# Nanobody mutations against the UPF0102 protein GXX44_04550

Target, the bacterial UPF0102 protein GXX44_04550: MKNKRALGNLGEKKALEYLRNLGYDILAVNFYSQRGEIDIIAEDKGTLSFVEVKTRTGKKFGDPEESITLKKRERIVRTALYYLHSRGWPRLSCRFDVLTVKIDPKTGDTEFNLTRDAFQLEGDTYRYVG

Starting nanobody: QVQLVESGGGLAKPGGSLRLSCVATGTKARPVFMGWYRQAPGKDRELVAEIFAGRLRRYADSVKGRFTISRDDAKNAVYLQMSDLKSEDTAVYYCNIEVVSVGSPSADTSDYWGQGTRVTVSS

Predicted starting complex, target first:
């Protein structure tokens, strides 16, 4: 795979199919802001899920909980806050999920690893103060 | 058209207090974020504090427990209460707001900045 964007696009397509098969209701794909991007926004059984998709090839990448850097988390959280603000703060609870898509480049065989609630809106960066 | 009017800077002694104020005019949309950044001579501008919708606050590690951010949505105003001031707090403090316009599939944001207010902490 010589083109990172082509691999990422394939991974996102497979992620959408997988999430739909799990019963996620897809609300938005590639939601952008100047501060970052959210790959998939979906509803899972009454919870609003902001999903980061990570696409990999080969079996050398086996860690389902590979850390997202604090800077990346901040960008995702900030973009999610723009989305929530625009929707008037829906009464749904929300969470941040990470979905790893592993594609065997020779066979096309695909493995999925979904980590629900991988990080939270309130964490090391933001605090409710009250 | 958007204007940010800052006030409250000045000279303080170590251990003292100042309260910065910033009022935003010229926007119909409620800002999604309001906050304060600072820049000391020879250093990069850094976030001091920001507040989202009066619910979520973020502070730089160097000011936690000493500074408090708040906002008044009726006035489109943001405040920074600075206590236990230290010489390293000496900087120009800039008010910042973000206004968001959301279409699908994107959020377009516009940042607006005040002209800055000087805070000097010296013995």
């Amino acid at each position: 795979m010589k083109n990172k964007r082509a691999l990422g696009n394939l991974g996102e397509k497979k992620a959408l199919e997988y999430l739909r098969n799990l019963g996620y209701d897809i609300l938005a794909v590639n939601f952008y802001s100047q501060r970052g991007e959210i790959d998939i926004i979906a509803e899972d059984k009454g919870t609003l899920s902001f999903v980061e998709v990570k696409t990999r090839t080969g079996k050398k990448f086996g860690d389902p909980e590979e850390s997202i850097t604090l800077k990346k988390r901040e960008r995702i959280v900030r973009t999610a806050l723009y989305y929530l603000h625009s929707r008037g703060w829906p009464r749904l609870s929300c969470r941040f999920d990470v979905l790893t898509v592993k594609i065997d480049p020779k066979t096309g065989d695909t493995e999925f690893n979904l980590t629900r609630d991988a990080f939270q809106l309130e964490g090391d960066t933001y605090r409710y103060v009250g | 058209q958007v204007q940010l009017v800052e006030s409250g800077g000045g000279l303080a002694k170590p251990g003292g207090s100042l309260r910065l104020s910033c009022v935003a005019t010229g926007t119909k949309a409620r800002p999604v974020f309001m906050g304060w950044y600072r820049q000391a001579p020879g250093k990069d501008r850094e976030l001091v504090a920001e507040i989202f919708a009066g619910r979520l606050r973020r502070y730089a590690d160097s000011v936690k427990g000493r500074f408090t951010i708040s906002r008044d949505d009726a006035k489109n105003a943001v405040y920074l209460q600075m206590s236990d001031l230290k010489s390293e707090d000496t900087a120009v403090y800039y008010c910042n707001i973000e206004v968001v316009s959301v279409g699908s599939p994107s959020a377009d944001t516009s940042d607006y900045w005040g002209q800055g207010t000087r805070v000097t902490v010296s013995s």

The site on the target comprised a helical face (Glu74, Arg78, Leu81, Tyr82, His85, Ser86), a strand and loop from Ala28 to Arg35, and a tail from Leu121 to Gly130. All structures and binding effects described here were computed, and none was measured. Numbering is sequential along each chain, without an antibody scheme. Every mutation was made in the binder, on the best design so far.

## Design 1: arginine in place of Phe52, valine in place of Ala107

Phe52, in CDR2, lay against target Leu81, His85 and Trp89. Ala107, in CDR3, touched target Phe31 and Tyr82 and made a backbone hydrogen bond with Tyr32. In this binder, the pair sharply reduced predicted binding, leaving no reliable model of the complex. Charge on a hydrophobic patch or crowding at 107 could have been responsible.

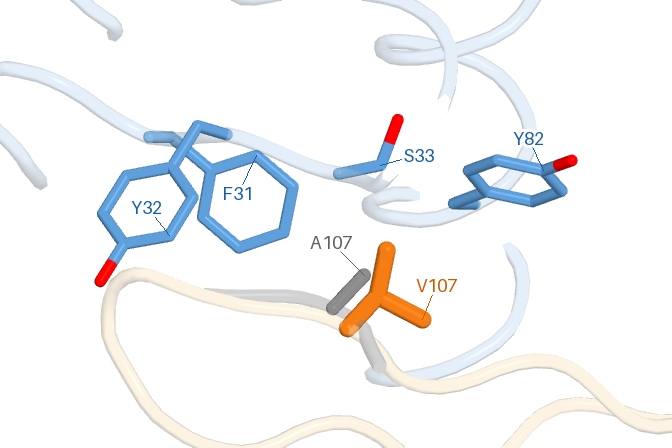
Valine in place of Ala107 near target Phe31, Tyr32 and Tyr82, with the old side chain gray, the new one orange and target residues blue. Here and below, any dashes link polar atoms that lie close in one sampled model; the text goes by what most predictions agree on, which may be fewer bonds.

## Design 2: isoleucine in place of Val32

Val32, in CDR1, rested on target Tyr82 and His85. The mutant was classed as strongly affinity-reducing in the prediction. It could not be placed confidently on the target, perhaps because the space could not take an extra carbon.

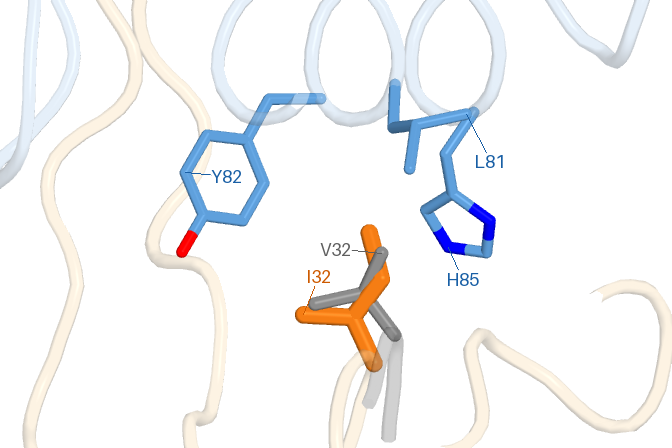
Isoleucine in place of Val32, with target Leu81, Tyr82 and His85.

## Design 3: leucine in place of Ala53, threonine in place of Ala107, serine in place of Thr109

Ala53 grazed target Trp89, Ala107 sat against Phe31, Tyr32 and Tyr82, and Thr109 hydrogen-bonded to Gln34 while touching Tyr82. After these mutations, the binder was predicted to bind more loosely.

Leu53 reached target His85, which binder Phe52 lost. Thr107 retained only Tyr82, and Ser109 only a side-chain bond to Gln34. Losing CDR3's backbone bonds at these positions may have outweighed new hydrogen bonds elsewhere to target Arg35.

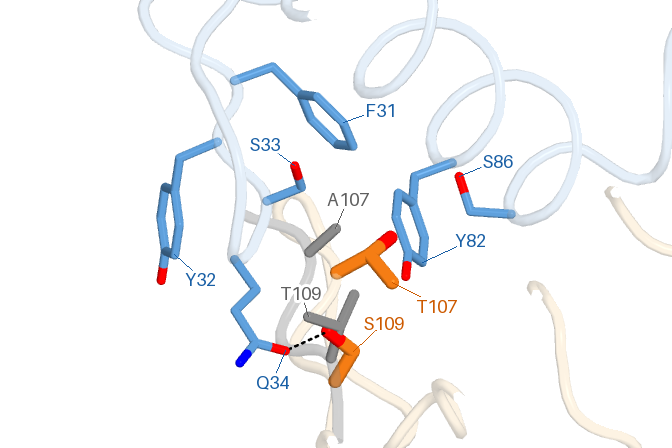
Threonine in place of Ala107 and serine in place of Thr109, with target Phe31, Tyr32, Gln34 and Tyr82.

## Design 4: threonine in place of Arg55

Arg55, in CDR2, leaned on target Trp89. Next to the starting design, still the best, this variant was predicted to bind far worse. No dependable complex emerged. A side chain branched near the backbone may have suited this loop poorly.

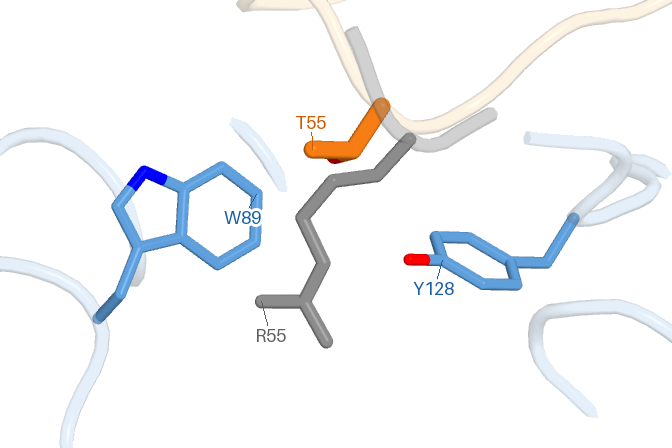
Threonine in place of Arg55, with target Trp89 and Tyr128.

## Design 5: threonine in place of Arg55, phenylalanine in place of Leu56

Beside Arg55 and its contact with target Trp89, Leu56 nestled among target Leu81, Tyr126 and Tyr128. The two mutations greatly reduced predicted binding and gave no trustworthy placement. Threonine alone had done as much, so the effect of phenylalanine remained unknown.

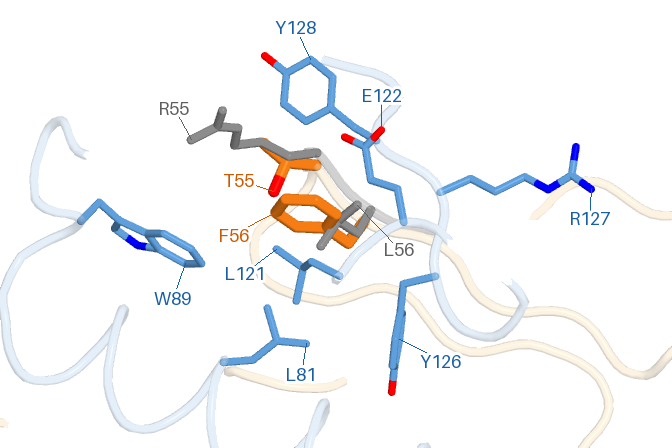
Threonine in place of Arg55 and phenylalanine in place of Leu56, with target Leu81, Trp89, Tyr126 and Tyr128.

## Design 6: valine in place of Pro105

Pro105, in CDR3, shared a backbone hydrogen bond with target Tyr32. The prediction classed this mutant as affinity-enhancing, and it became the best design so far. Valine made the same bond, so the contacts did not explain the gain. Removing proline's ring may have let the loop settle more comfortably.

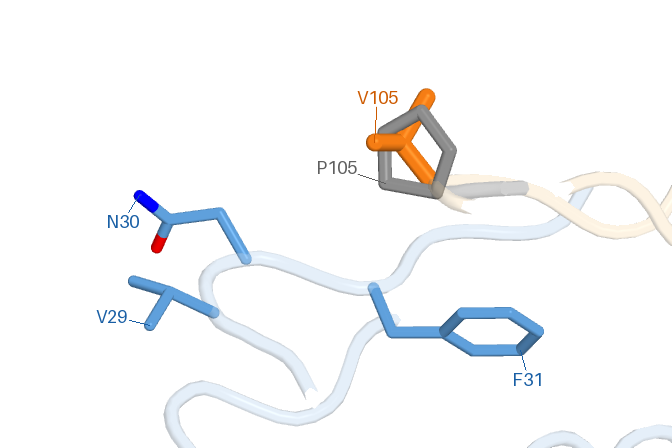
Valine in place of Pro105, with target Val29, Asn30 and Phe31.

## Design 7: threonine in place of Val32, asparagine in place of Gly54

Val32 contacted target Tyr82 and His85, while Gly54 only brushed Val129. After both mutations, the binder was expected to bind about as before, and neither was kept. Thr32 held His85 but lost Tyr82, and Asn54 stayed peripheral. Threonine is close to valine in size, which may explain why it was tolerated where isoleucine was not.

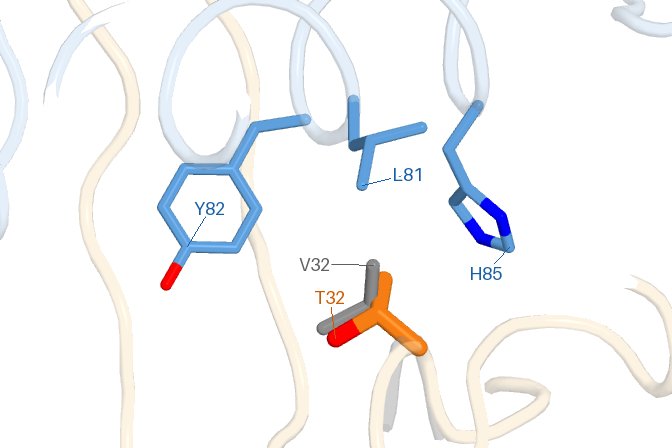
Threonine in place of Val32, with target Leu81, Tyr82 and His85.

## Design 8: isoleucine in place of Leu56

Leu56 bridged Leu81 on the target's helix and Tyr126 and Tyr128 on its tail. Against the best design so far, the variant bound far worse in the model. Ile56 kept both tyrosines and reached target Trp89 and Leu121, but left Leu81. Binder Phe33 and Glu50 also stopped packing against target Tyr126, suggesting that the altered branching disturbed the surrounding cluster.

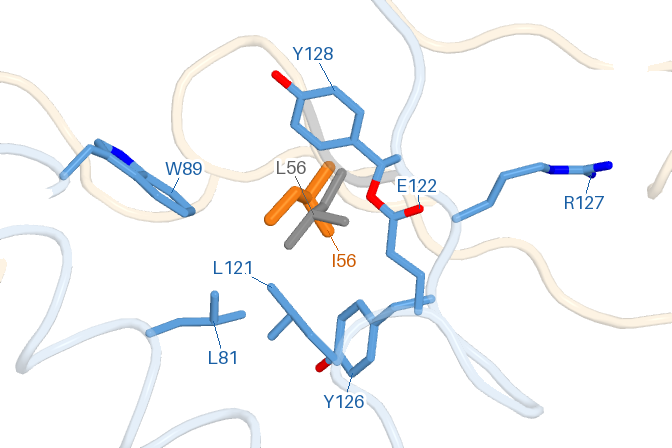
Isoleucine in place of Leu56, with target Leu81, Trp89, Leu121, Tyr126 and Tyr128.

## Design 9: glycine in place of Arg55, asparagine in place of Val105

Arg55 touched target Trp89 and made a backbone bond with Val129, and Val105 made one with Tyr32. Together the mutations boosted predicted binding, and both were carried forward.

Gly55 made only glancing contact with the target's tail. Asn105 kept the Tyr32 bond and added hydrogen bonds to the backbone of target Val29 and Asn30, while binder Arg30 settled against target His85. Either these additions or glycine's backbone freedom could have helped.

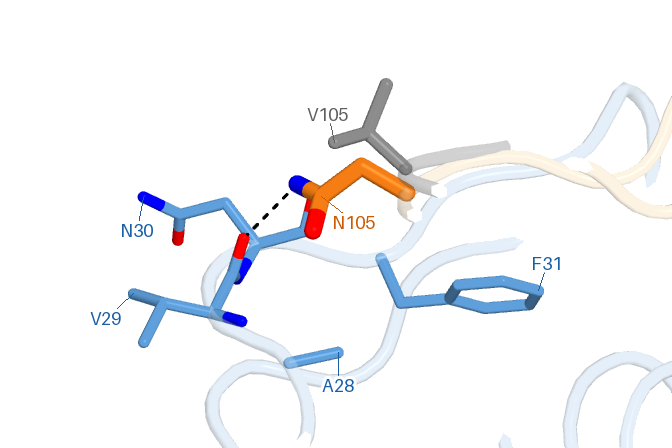
Asparagine in place of Val105, with target Val29, Asn30 and Phe31.

## Design 10: tyrosine in place of Ser106

Ser106 skimmed target Phe31 and Tyr32. The mutant was classed as about affinity-neutral by prediction and was set aside. Tyr106 lay against Tyr32, but binder Asn105 lost its bond to target Asn30, so the two effects may have cancelled.

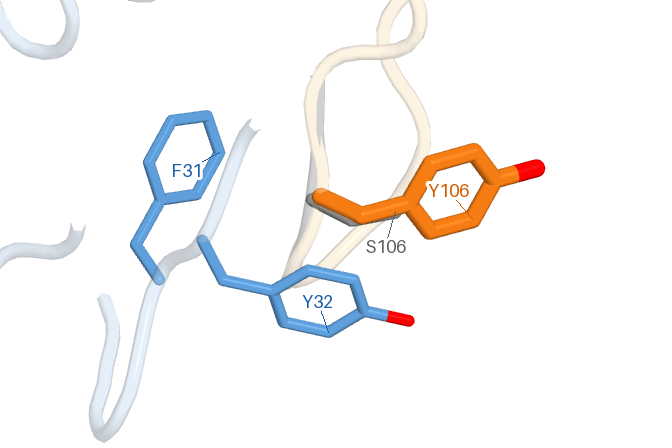
Tyrosine in place of Ser106, with target Phe31 and Tyr32.

## Design 11: serine in place of Ala53, valine in place of Asn105, tyrosine in place of Ser106

Ala53 scarcely reached target His85, Asn105 bonded to the backbone of Val29, Asn30 and Tyr32, and Ser106 lightly touched Phe31 and Tyr32. After these mutations, the binder was predicted to bind tighter, and all three entered the best design so far.

Ser53 hydrogen-bonded to His85, Val105 kept only the Tyr32 bond, and Tyr106 rested on Tyr32. Serine's new bond was a plausible contributor, though it was never tested alone. The side-chain bonds of Asn105 appeared dispensable.

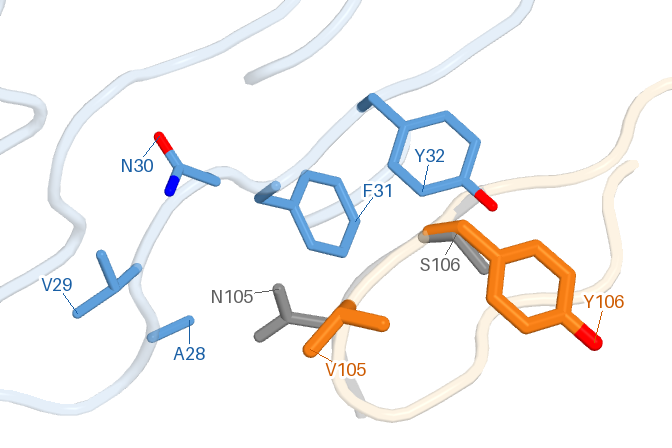
Valine in place of Asn105 and tyrosine in place of Ser106, with target Val29, Asn30, Phe31 and Tyr32.

## Design 12: alanine in place of Gly54, phenylalanine in place of Glu98, tyrosine in place of Asp108

Gly54 grazed target Tyr128, and Asp108 hydrogen-bonded to Gln34. Glu98, in CDR3, formed salt bridges with target Arg35 and Arg78 and a hydrogen bond with Tyr82. Next to the best design so far, this variant was predicted to bind far worse, with no credible bound arrangement. Removing the acid between two arginines was the likeliest cause, although the other mutations could have contributed.

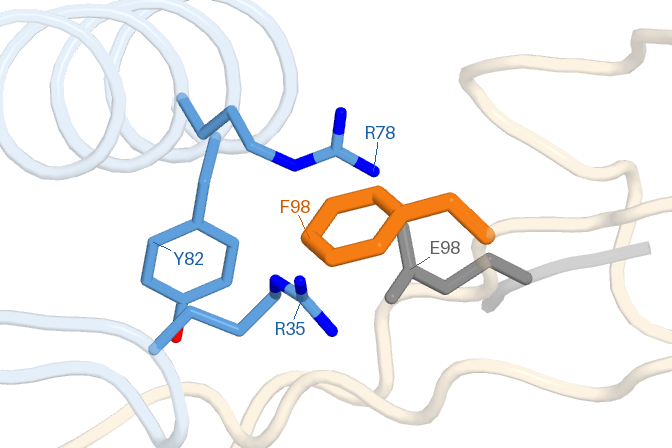
Phenylalanine in place of Glu98, with target Arg35, Arg78 and Tyr82.

## Design 13: arginine in place of Phe33

Phe33, in CDR1, sat among target Arg78, Leu81, Tyr82 and Tyr126. This mutation steeply reduced computed binding. Arg33 gave up that packing and brought positive charge close to Arg78, and CDR2 lost hydrogen bonds to the target's tail. Repulsion and the missing ring probably both mattered.

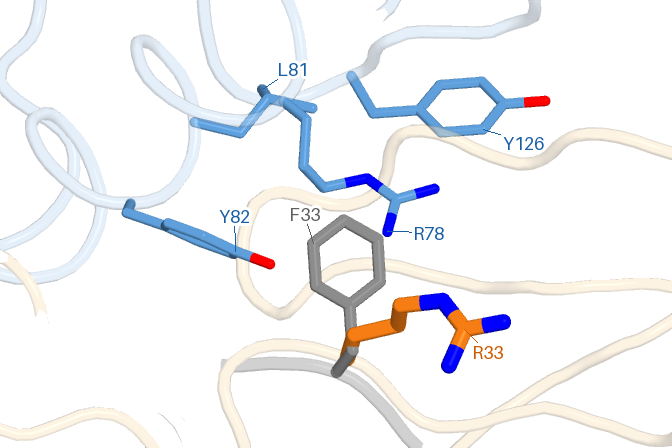
Arginine in place of Phe33, with target Arg78, Leu81, Tyr82 and Tyr126.

## Design 14: asparagine in place of Leu56, leucine in place of Tyr106

Leu56 now touched target Leu81, Leu121 and Tyr126 through Tyr128, and Tyr106 touched Tyr32. The predicted classification was strongly affinity-reducing. Leu106 still met Tyr32, but Asn56 made no lasting contact. Binder Arg57 lost its bonds to the tail, and Arg58 its salt bridge with target Glu74. This pointed to the polar residue at 56 loosening CDR2.

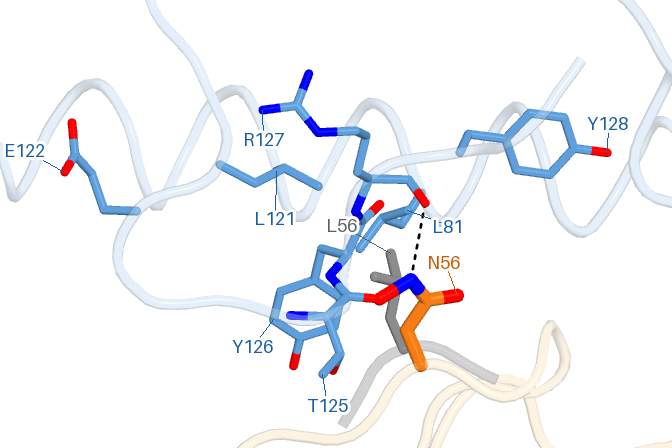
Asparagine in place of Leu56, with target Leu81, Leu121, Tyr126 and Tyr128.

## Design 15: asparagine in place of Ser53, valine in place of Ser104

Ser53 hydrogen-bonded to target His85, while Ser104 lay at the fringe near Ala28 and Phe31. After these mutations, the binder was expected to bind more loosely. Val104 remained marginal. Asn53 kept the bond and pressed against His85, but binder Arg30 lost His85 and Leu56 lost target Leu81. The larger side chain may have displaced its neighbours.

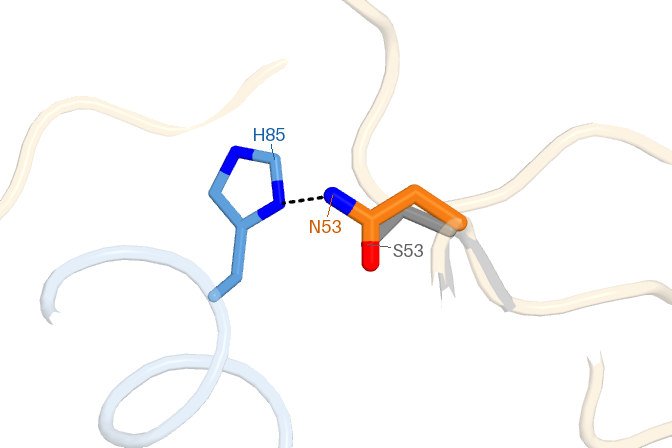
Asparagine in place of Ser53, with target His85.

## Design 16: serine in place of Gly55

Gly55 only brushed target Arg127 and Tyr128. Compared with design 11, the serine variant bound worse in the model. Ser55 grazed target Val129 and Gly130, while binder Ser53 lost its bond to His85 and Leu56 lost Leu121. Given the threonine result as well, position 55 seemed to act through loop shape.

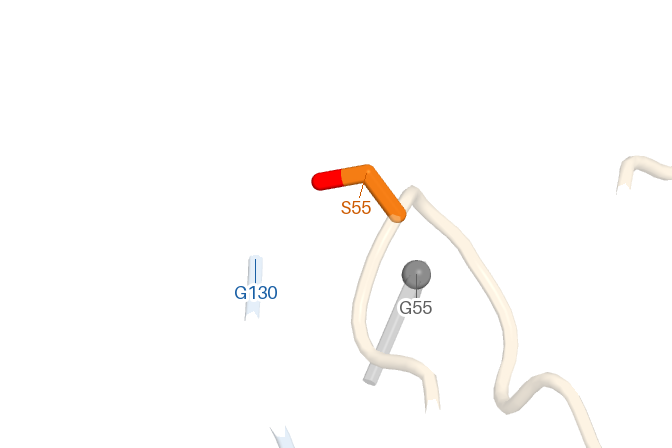
Serine in place of Gly55, with target Gly130.

## Design 17: tyrosine in place of Phe33, asparagine in place of Arg58, arginine in place of Tyr106

Phe33 lay between the target's helix and Tyr126. Arg58 paired with target Glu74 and touched Thr125 and Tyr126, and Tyr106 rested on Tyr32. In this binder, the combination greatly reduced predicted binding.

Tyr33 exchanged the old contacts for target Arg35, Asn58 retained only Thr125, and Arg106 still touched Tyr32. A poorly accommodated hydroxyl at 33, the lost salt bridge, or both could account for the drop.

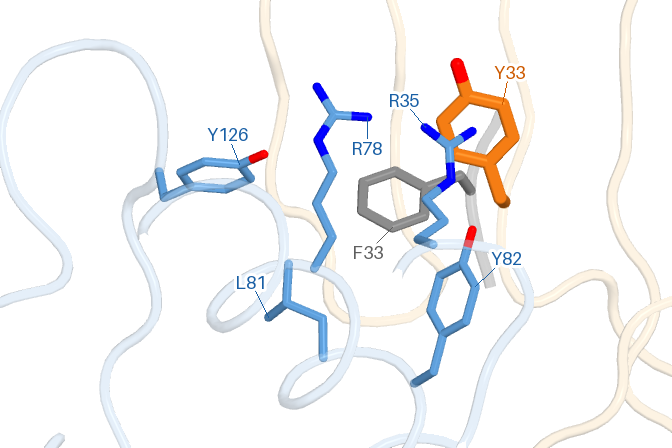
Tyrosine in place of Phe33, with target Arg35, Arg78, Leu81, Tyr82 and Tyr126.

## Design 18: methionine in place of Leu56, tryptophan in place of Arg57

Leu56 linked target Leu81 to the tail, and Arg57 hydrogen-bonded to the backbone of target Arg127 and Tyr128. The mutant was predicted to be affinity-reducing. Trp57 preserved those bonds and lay along Arg127 to Val129, while Met56 gained target Glu122 but lost Leu81. As with isoleucine, extra tail contact apparently did not make up for leaving the helix, though tryptophan's share was unresolved.

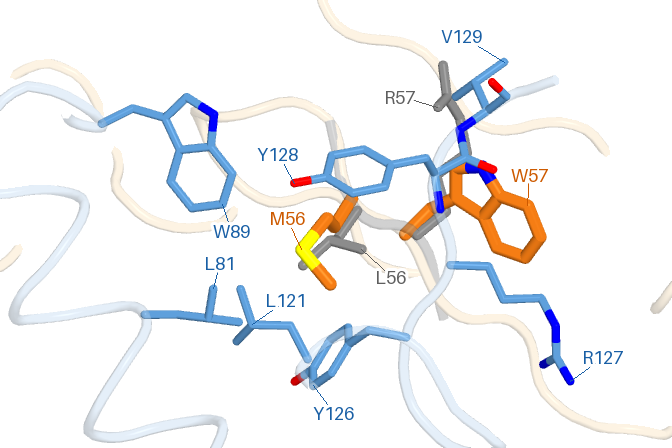
Methionine in place of Leu56 and tryptophan in place of Arg57, with target Leu81, Leu121 and Tyr126 through Val129.

## The best design

Design 11 was the best overall, with a confidently modelled interface and far better predicted binding than the start. It carried serine in place of Ala53, glycine in place of Arg55, valine in place of Pro105 and tyrosine in place of Ser106.

Its sequence: QVQLVESGGGLAKPGGSLRLSCVATGTKARPVFMGWYRQAPGKDRELVAEIFSGGLRRYADSVKGRFTISRDDAKNAVYLQMSDLKSEDTAVYYCNIEVVSVGSVYADTSDYWGQGTRVTVSS

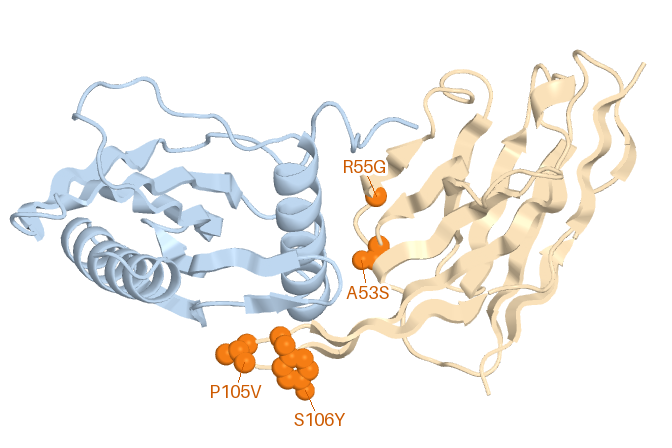
The whole complex, with the target pale blue, the binder pale orange and side chains that differ from the start as orange spheres.

## What the predictions favored

The target's helical face favored closely fitted hydrophobic side chains. Binder Phe33 and Leu56 joined target Leu81 to Tyr126, Phe52 covered Leu81 and His85, and a valine-sized residue suited position 32.

Around that core, the favored designs kept binder Glu50 and Glu98 against target Arg78, Glu98 also against Arg35, and Arg58 against Glu74. Backbone bonds held both edges, from binder 57 to target Arg127 and from binder 105, 107 and 109 to target Tyr32 and Gln34. The best combination had serine at 53 bonding to target His85, glycine at 55, alanine at 107, and valine at 105, which outperformed proline. Position 106 reached target Tyr32 with varied side chains.

The predictions argued against arginine at 33, isoleucine at 32 or 56, and threonine or serine at 55. Less directly, from combined mutations, they also discouraged a polar residue at 56, enlarging 53 or 107, and removing the charges at 58 and 98.